# Redesigning an antibody Fv against SarZ

The target is the HTH-type transcriptional regulator SarZ from Bacilli: MPNFKDNQPIPLDDHLCFSLYATSRAIQKLYHGGLSECKLTYPQYLVLVALYEHQELTVKKLGALLSLDSGTLTPLLKRLENEGLLTRNRSKSDERVVNVHLTDAGVAKREEANNLPEILVEKSGLSEAEWNQLENLSNKLYENISK

The starting Fv, numbered sequentially along each chain: VH: DVQLQESGPSLVKPSQTLSLTCSVTGDSVGLGKLSWIRKFPGNRLEYMGYVLYGVLIYYNPSLKSRISITRDTSKNQYYLDLNSVTTEDTATYYCANGRLKYWGQGTLVTVSA VL: DIVLTQSPATLSVTPGNSVSLSCRASQSIDTDVHWYQQKSHESPRLLIKYTEFLVSGIPSRFRGRGRGTRFRLSINSVETEDFGMYFCQQNLELPFTFGGGTKLEIK

Structure prediction before any mutation:
């Protein structure tokens, strides 16, 4: 069965993947303003969110959860530990496993920054129906391309 | 894991307001999106509405003049108020997260004189 | 509102046999169907998202298929813990709606 391919390059404005990429960057820029007041970068914020939610994670699980490699994650954790927001401890049963959990200061910091998703909804300009549609389509797309 | 639990009166008189609380416990403080669903006798499920971050609210049009969904983040609780109830509001009421993956155990509310 | 009609209302099966449950939508909902199980005195449990994607921890004997207005949930080699109610839900538009359920019971 022949498959005909259009030889015309697709203009950037017609790339949905670029639209999603650009939107993600715009969301991160929107969050930067709120995060600078509490002195966090967005990746640091995500670490606090994950540890607040799960209480304790191995470095490996945290990296998988946030889609961050060790080259990015390790310096990030070291900075947060130096600021007193989390601790890292090697497992007594396996020294190659490092456990990470929030300090009381880390818990307080997460709670101080807890308004970022509300900012996005407020600034999005989307109705409740449109938000539901975006959420549903995003989830559906993810399920189909990740199988 | 996230745990959800509904609480409130099991008996409400017609014309009164049904008021329920959903308490969230477990790994995280509060949900971004909290939904209310009810199951009538005879196993009919009805999606009632949601609150998202306390900012965006959806109510099923069938309930819109009677329903209110709110939250108190300091208590990690969400509230359902349903005004002017009738016997047809007798149902088991559930709260659930936004993906409807985690549900509370449900609380039966009977509306009877 | 999108109406979901489930059939049969009750399905009796001997453990070890396979079954298939139907869900029909009043209009096309593409693949935007979720399936739930509810056992006696328990809350609903999400089994399958978007017609075919098994939720983590759900046994592989559960399988969904369909598109448009006709959907099916299959259980290969039914086990005793599978008896209970099964609901389909459309996730295309608000308000979300549910089918009336199929009761799976021991023959």
């Amino acid at each position: 069965m022949p498959n005909f391919k259009d030889n015309q390059p697709i203009p950037l404005d017609d790339h949905l993947c670029f639209s999603l990429y650009a939107t993600s960057r715009a969301i991160q820029k929107l969050y930067h303003g709120g995060l600078s007041e509490c002195k966090l970068t967005y990746p640091q914020y995500l670490v606090l969110v994950a540890l607040y939610e799960h209480q304790e994670l191995t470095v490996k699980k945290l990296g998988a959860l946030l889609s961050l490699d060790s080259g990015t994650l390790t310096p990030l954790l070291k900075r947060l530990e130096n600021e007193g927001l989390l601790t890292r401890n090697r497992s007594k049963s396996d020294e190659r496993v490092v456990n990470v959990h929030l300090t009381d200061a880390g818990v307080a910091k997460r709670e101080e920054a807890n308004n970022l998703p509300e900012i996005l909804v407020e600034k999005s300009g989307l109705s409740e129906a449109e938000w539901n549609q975006l959420e549903n389509l995003s989830n559906k797309l993810y399920e189909n391309i990740s199988k | 894991d996230v745990q959800l639990q509904e609480s409130g009166p099991s008996l409400v008189k017609p014309s009164q307001t049904l008021s329920l609380t959903c308490s969230v416990t477990g790994d995280s403080v509060g949900l971004g999106k909290l939904s209310w669903i009810r199951k009538f006798p005879g196993n009919r499920l009805e999606y009632m509405g949601y609150v998202l971050y306390g900012v965006l609210i959806y109510y099923n049009p069938s309930l819109k003049s009677r329903i209110s969904i709110t939250r108190d983040t300091s208590k990690n609780q969400y509230y359902l108020d349903l005004n002017s109830v009738t016997t047809e509001d007798t149902a088991t009421y559930y709260c659930a997260n936004g993906r409807l993956k985690y549900w509370g155990q449900g609380t039966l509310v009977t509306v009877s004189a | 509102d999108i109406v979901l009609t489930q059939s049969p209302a009750t399905l009796s099966v001997t453990p070890g046999n396979s079954v298939s449950l139907s869900c029909r939508a009043s209009q096309s909902i593409d693949t935007d169907v979720h399936w739930y199980q509810q056992k006696s005195h328990e809350s609903p449990r999400l089994l399958i998202k978007y017609t075919e994607f098994l939720v983590s921890g759900i046994p592989s004997r559960f399988r969904g298929r369909g598109r448009g207005t006709r959907f099916r949930l299959s259980i290969n080699s039914v086990e005793t813990e599978d008896f209970g109610m099964y609901f389909c839900q459309q996730n295309l538009e608000l308000p979300f709606t549910f089918g009336g359920g199929t009761k799976l019971e021991i023959k």

Every structure here, and every gain, loss or tie, is computed rather than measured.

## Round 1

Problem: What does VL Phe96Met, in CDR-L3, do to the starting design?

Solution: The ranking is essentially unchanged, so Phe96 stays. The ring rests against SarZ Asn132, which methionine only grazes. Nearby hydrogen bonds rearrange, apparently without net benefit.

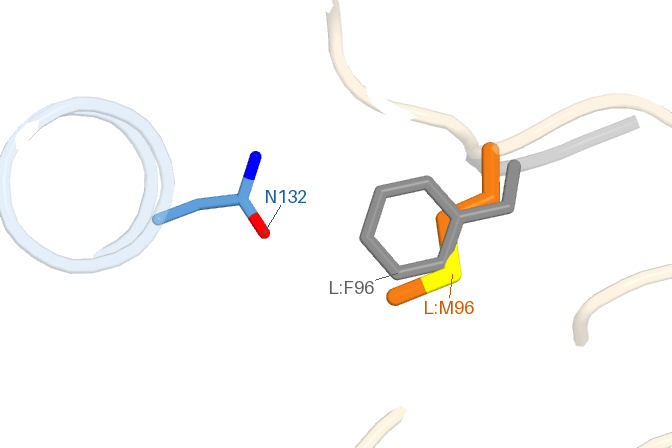
VL Phe96Met beside Asn132, with the old side chain gray, the new one orange and SarZ residues blue. Here and below, any dashes link polar atoms that lie close in one sampled model; some don't hold up in repeat predictions, and the text doesn't count them.

## Round 2

Problem: How do VH Asp27Arg (CDR-H1), VH Tyr50Arg (CDR-H2) and VL Phe53Arg (CDR-L2) fare together?

Solution: They rank far lower, and the complex cannot be modelled reliably. The original residues respectively touch SarZ Glu53 and His54, hydrogen-bond to the Glu128 backbone, and cover Glu143, Asn144 and Lys147. Nearby acids evidently do not guarantee that arginines will fit.

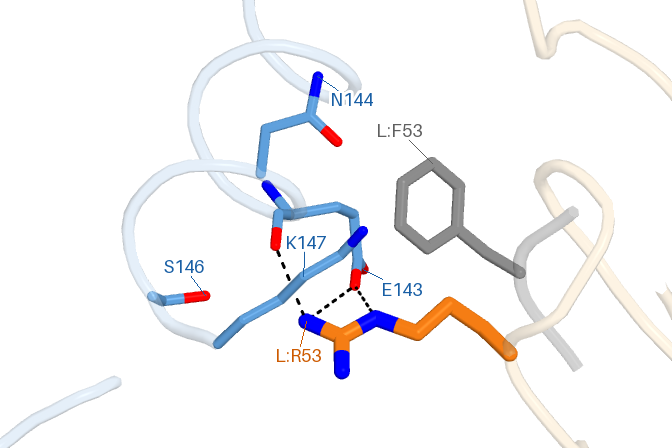
VL Phe53Arg with SarZ Glu143, Asn144 and Lys147.

## Round 3

Problem: What follows from VH Leu52Thr, in CDR-H2, with VL Phe53Tyr?

Solution: The modelled interface deteriorates. Tyrosine keeps the ring's contacts and adds a hydrogen bond to SarZ Asn144, but threonine loses leucine's contact with Trp131. The lost hydrophobic packing may outweigh the new bond.

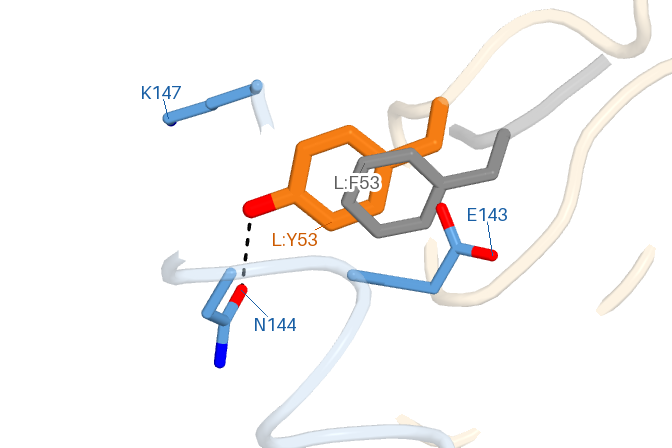
VL Phe53Tyr with SarZ Glu143, Asn144 and Lys147.

## Round 4

Problem: Consider VH Gly26Glu, VH Leu56Asp and VL Glu52Gln. What happens?

Solution: This variant ranks worse. VH position 26 makes no lasting contact either way. In CDR-H2, aspartate gives up leucine's packing against SarZ Val121, Glu128 and Trp131 and puts negative charge beside Glu128. In CDR-L2, glutamine forfeits the salt bridge to Lys147. Either could be costly.

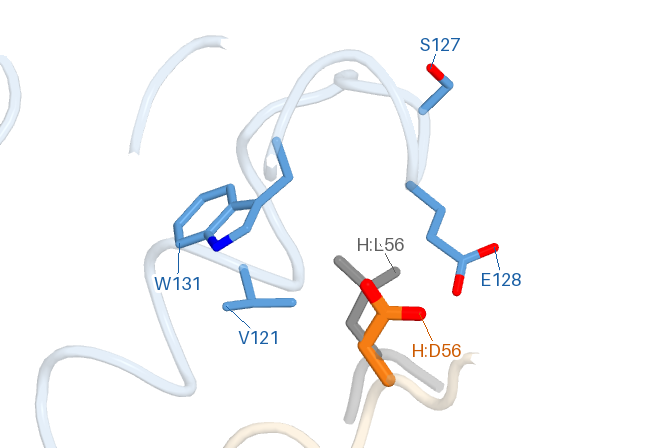
VH Leu56Asp with SarZ Val121, Glu128 and Trp131.

## Round 5

Problem: Where does the CDR-H1 pair VH Asp27Gln and Ser28Asn rank?

Solution: It ranks higher and becomes the running best. Asn28 settles against SarZ Tyr52, which serine only brushes. Gln27 lets go of Glu53 and His54, but removing an acid beside Glu53 may relieve repulsion.

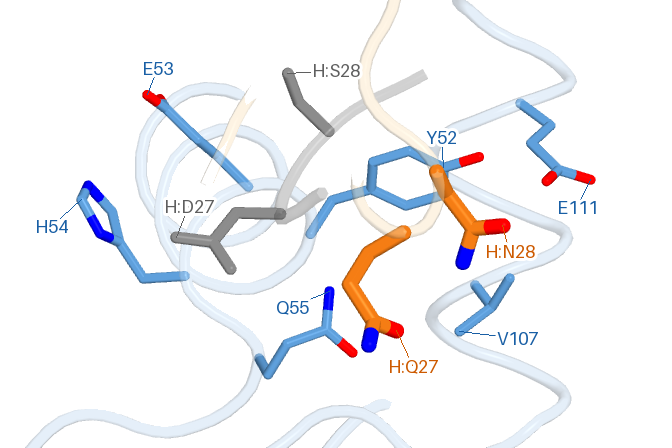
VH Asp27Gln and Ser28Asn near SarZ Tyr52, Glu53 and His54.

## Round 6

Problem: What is the effect of VH Lys33Phe, in CDR-H1, with VL Lys49Ser, in the framework?

Solution: The pair is predicted to destabilize the complex greatly, leaving its geometry uncertain. The lysines form salt bridges with SarZ Glu135 and Glu143, respectively, which neither neutral replacement can supply.

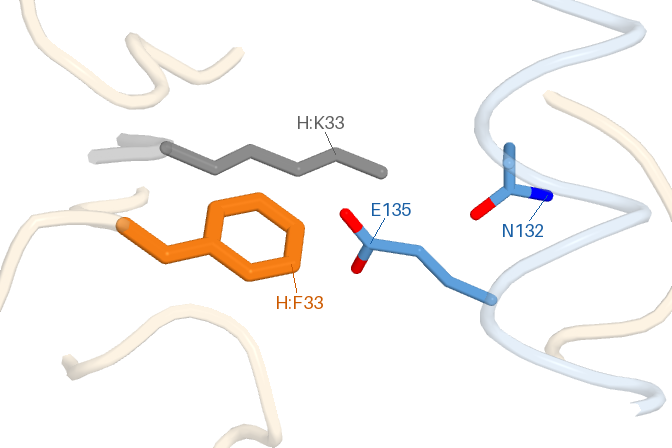
VH Lys33Phe with SarZ Asn132 and Glu135.

## Round 7

Problem: How does the design respond to VH Tyr53Phe and Val55Ile, in CDR-H2, plus VL Phe96Leu?

Solution: The modelled interface improves, and all three carry forward. VH Phe53 still covers SarZ Pro117, Glu118 and Val121, and Ile55 still meets Val121 and Glu122. VL Leu96 releases Asn132, and VH Arg99 loses its hydrogen bond to Asn139, while VH Tyr50 and Leu56 gain packing against Glu128 and Ser127. A more hydrophobic CDR-H2 may fit better, though no substitution is isolated.

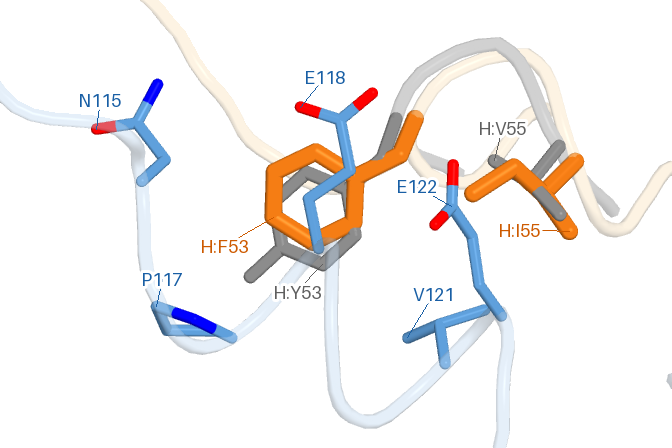
VH Tyr53Phe and Val55Ile with SarZ Pro117, Glu118, Val121 and Glu122.

## Round 8

Problem: What comes of VH Leu52Ile, VH Ile55Tyr and VL Phe53Pro?

Solution: They rank far below the running best. Tyr55 hydrogen-bonds to the SarZ Glu118 backbone, but Ile52 loses Val121 and scarcely reaches Trp131. Proline retains only Lys147, and VH Val29 leaves Tyr52 and Glu53. The lost packing probably dominates.

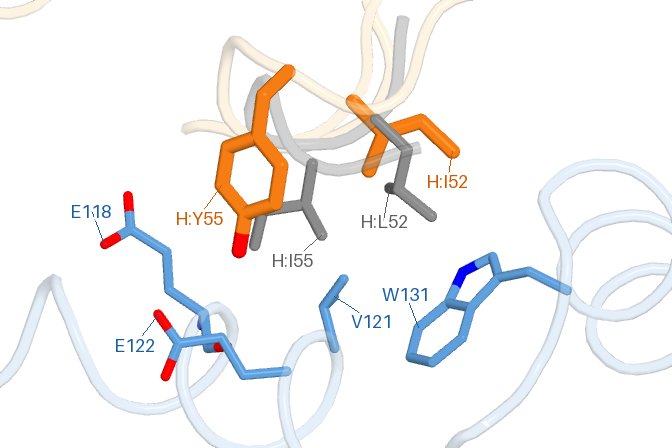
VH Leu52Ile and Ile55Tyr with SarZ Glu118, Val121 and Trp131.

## Round 9

Problem: What do VH Lys33Glu, VH Ile57Asp and VL Tyr50Arg do together?

Solution: The design ranks much worse, with no dependable binding arrangement. Glu33 would place an acid by SarZ Glu135, and Asp57 another near Glu128. Arginine replaces a CDR-L2 tyrosine that hydrogen-bonds to Asn136 and also lies against Asn139, Lys140 and Glu143. Any of these might be responsible.

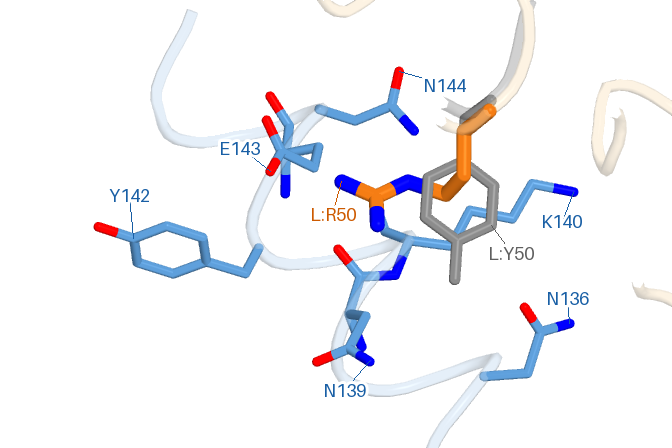
VL Tyr50Arg, laid onto the earlier design's pose, with SarZ Asn136, Asn139, Lys140 and Glu143.

## Round 10

Problem: Take VH Leu52Arg with VH Arg99Gly (CDR-H3) and VL Asn91Asp (CDR-L3). What results?

Solution: The modelled interface deteriorates sharply. Arg52 forms a salt bridge with SarZ Glu135 but abandons Val121 and Trp131, again suggesting that leucine's fit matters. Gly99 loses a faint contact with Asn139, and Asp91 bonds to Asn136 only through its own backbone.

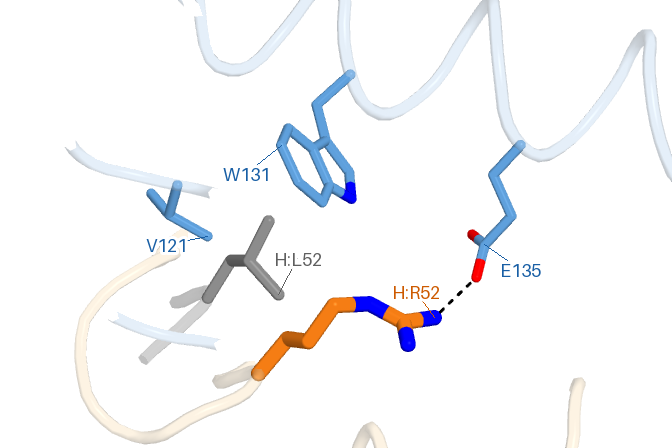
VH Leu52Arg with SarZ Val121, Trp131 and Glu135.

## Round 11

Problem: How do VH Val29Asp, VH Phe53Val and VL Tyr50Glu compare with the running best?

Solution: They rank far lower, and no trustworthy complex emerges. Aspartate would bring charge to valine's contact with SarZ Tyr52 and Glu53. The other substitutions remove rings from the Pro117 and Asn136 patches, plausibly leaving both poorly covered.

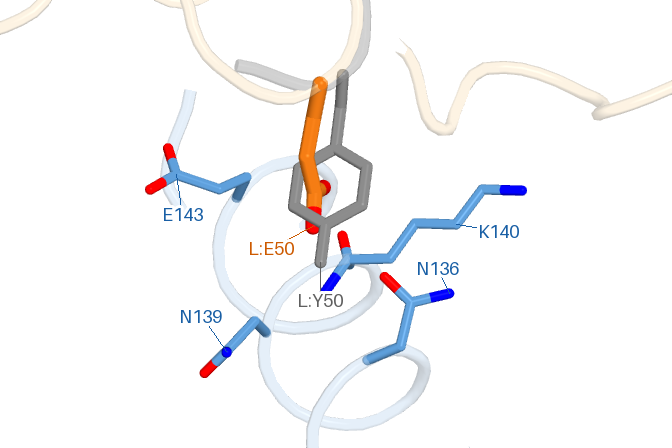
VL Tyr50Glu, laid onto the earlier design's pose, with SarZ Asn136, Lys140 and Glu143.

## Round 12

Problem: What happens when VH Phe53Tyr accompanies VL Phe53Asn?

Solution: Strong destabilization of the complex is predicted. The restored VH tyrosine touches the same residues as phenylalanine, although VH Leu52 loses SarZ Val121. The VL asparagine trades packing against Asn144 and Lys147 for hydrogen bonds, perhaps a poor exchange where water competes.

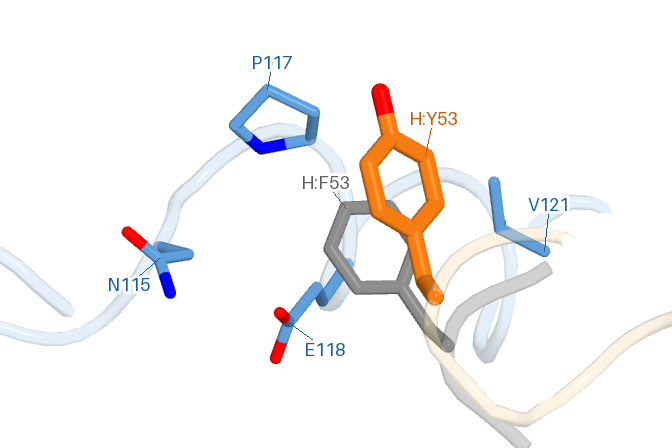
VH Phe53Tyr with SarZ Pro117, Glu118 and Val121.

## Round 13

Problem: What does the reversion VH Asn28Ser do alone?

Solution: It ranks about level, and Asn28 remains. Both residues touch and hydrogen-bond to SarZ Tyr52. This hints that Asp27Gln matters more in round 5, although the background now differs.

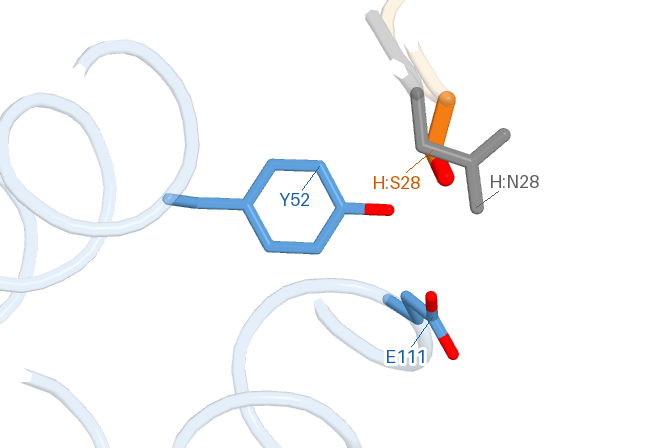
VH Asn28Ser with SarZ Tyr52 and Glu111.

## Round 14

Problem: What is the effect of VH Gly98Ser, in CDR-H3?

Solution: It is predicted to stabilize the complex and joins the running best. Glycine makes no stable contact, whereas serine hydrogen-bonds to SarZ Glu135, and VH Arg99 regains its bond to Asn139. The small hydroxyl seems to satisfy the carboxylate without crowding it.

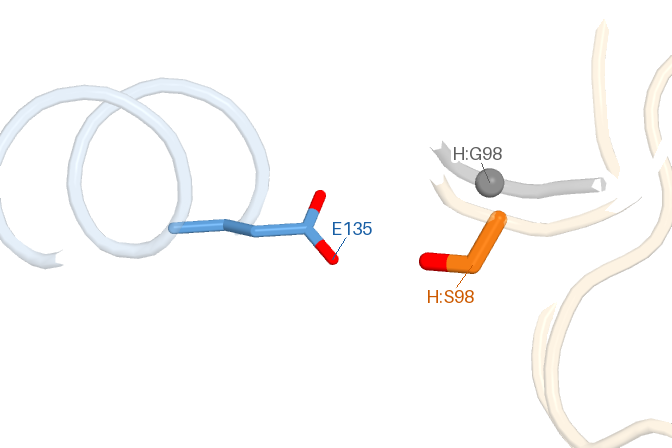
VH Gly98Ser with SarZ Glu135.

## Round 15

Problem: How does VL Leu94Ile, in CDR-L3, fare?

Solution: It ranks lower, so leucine stays. Isoleucine keeps SarZ Asn132 and adds Ala129, but VH Ser98 loses its bond to Glu135, and VH Tyr50 and Leu56 lose packing against Glu128 and Ser127. Branching nearer the backbone may shift how the Fv sits.

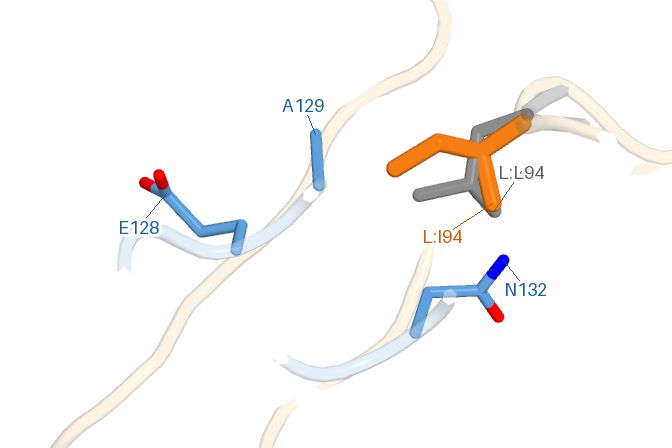
VL Leu94Ile with SarZ Glu128, Ala129 and Asn132.

## What SarZ wants from a binder

The overall best comes from round 14 and ranks far above the start, with a confidently modelled interface. It carries VH Asp27Gln, Ser28Asn, Tyr53Phe, Val55Ile and Gly98Ser, plus VL Phe96Leu.

Its sequence: VH: DVQLQESGPSLVKPSQTLSLTCSVTGQNVGLGKLSWIRKFPGNRLEYMGYVLFGILIYYNPSLKSRISITRDTSKNQYYLDLNSVTTEDTATYYCANSRLKYWGQGTLVTVSA VL: DIVLTQSPATLSVTPGNSVSLSCRASQSIDTDVHWYQQKSHESPRLLIKYTEFLVSGIPSRFRGRGRGTRFRLSINSVETEDFGMYFCQQNLELPLTFGGGTKLEIK

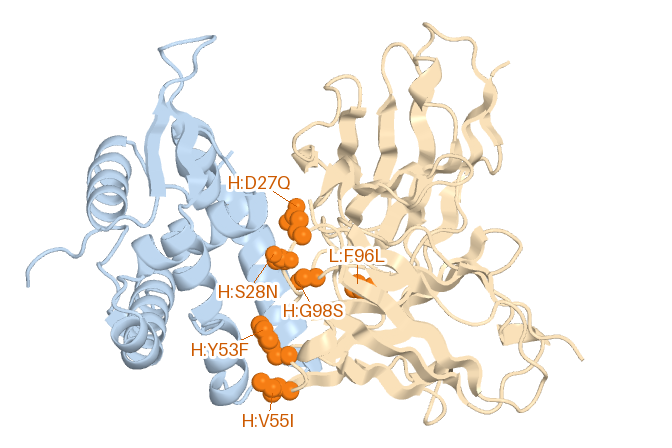
The final complex, with SarZ pale blue, the Fv pale orange and side chains that differ from the start as orange spheres.

The predictions favor hydrophobic VH Leu52, Phe53, Ile55 and Leu56 over the SarZ surface around Pro117, Val121 and Trp131, and aromatic VL Tyr50 and Phe53 along Asn136 to Lys147. They favor complementary charges: VH Lys33 with Glu135, VL Lys49 with Glu143, and VL Glu52 with Lys147. Small polar VH Ser98 suits Glu135, while VL Leu94 suits Asn132. VH position 28 accepts asparagine or serine, and VL position 96 appears tolerant.

They disfavor acids beside SarZ glutamates, trading packing for isolated polar bonds, and isoleucine at VL position 94. Only the last warning rests on a single substitution; the others are inferred from combinations.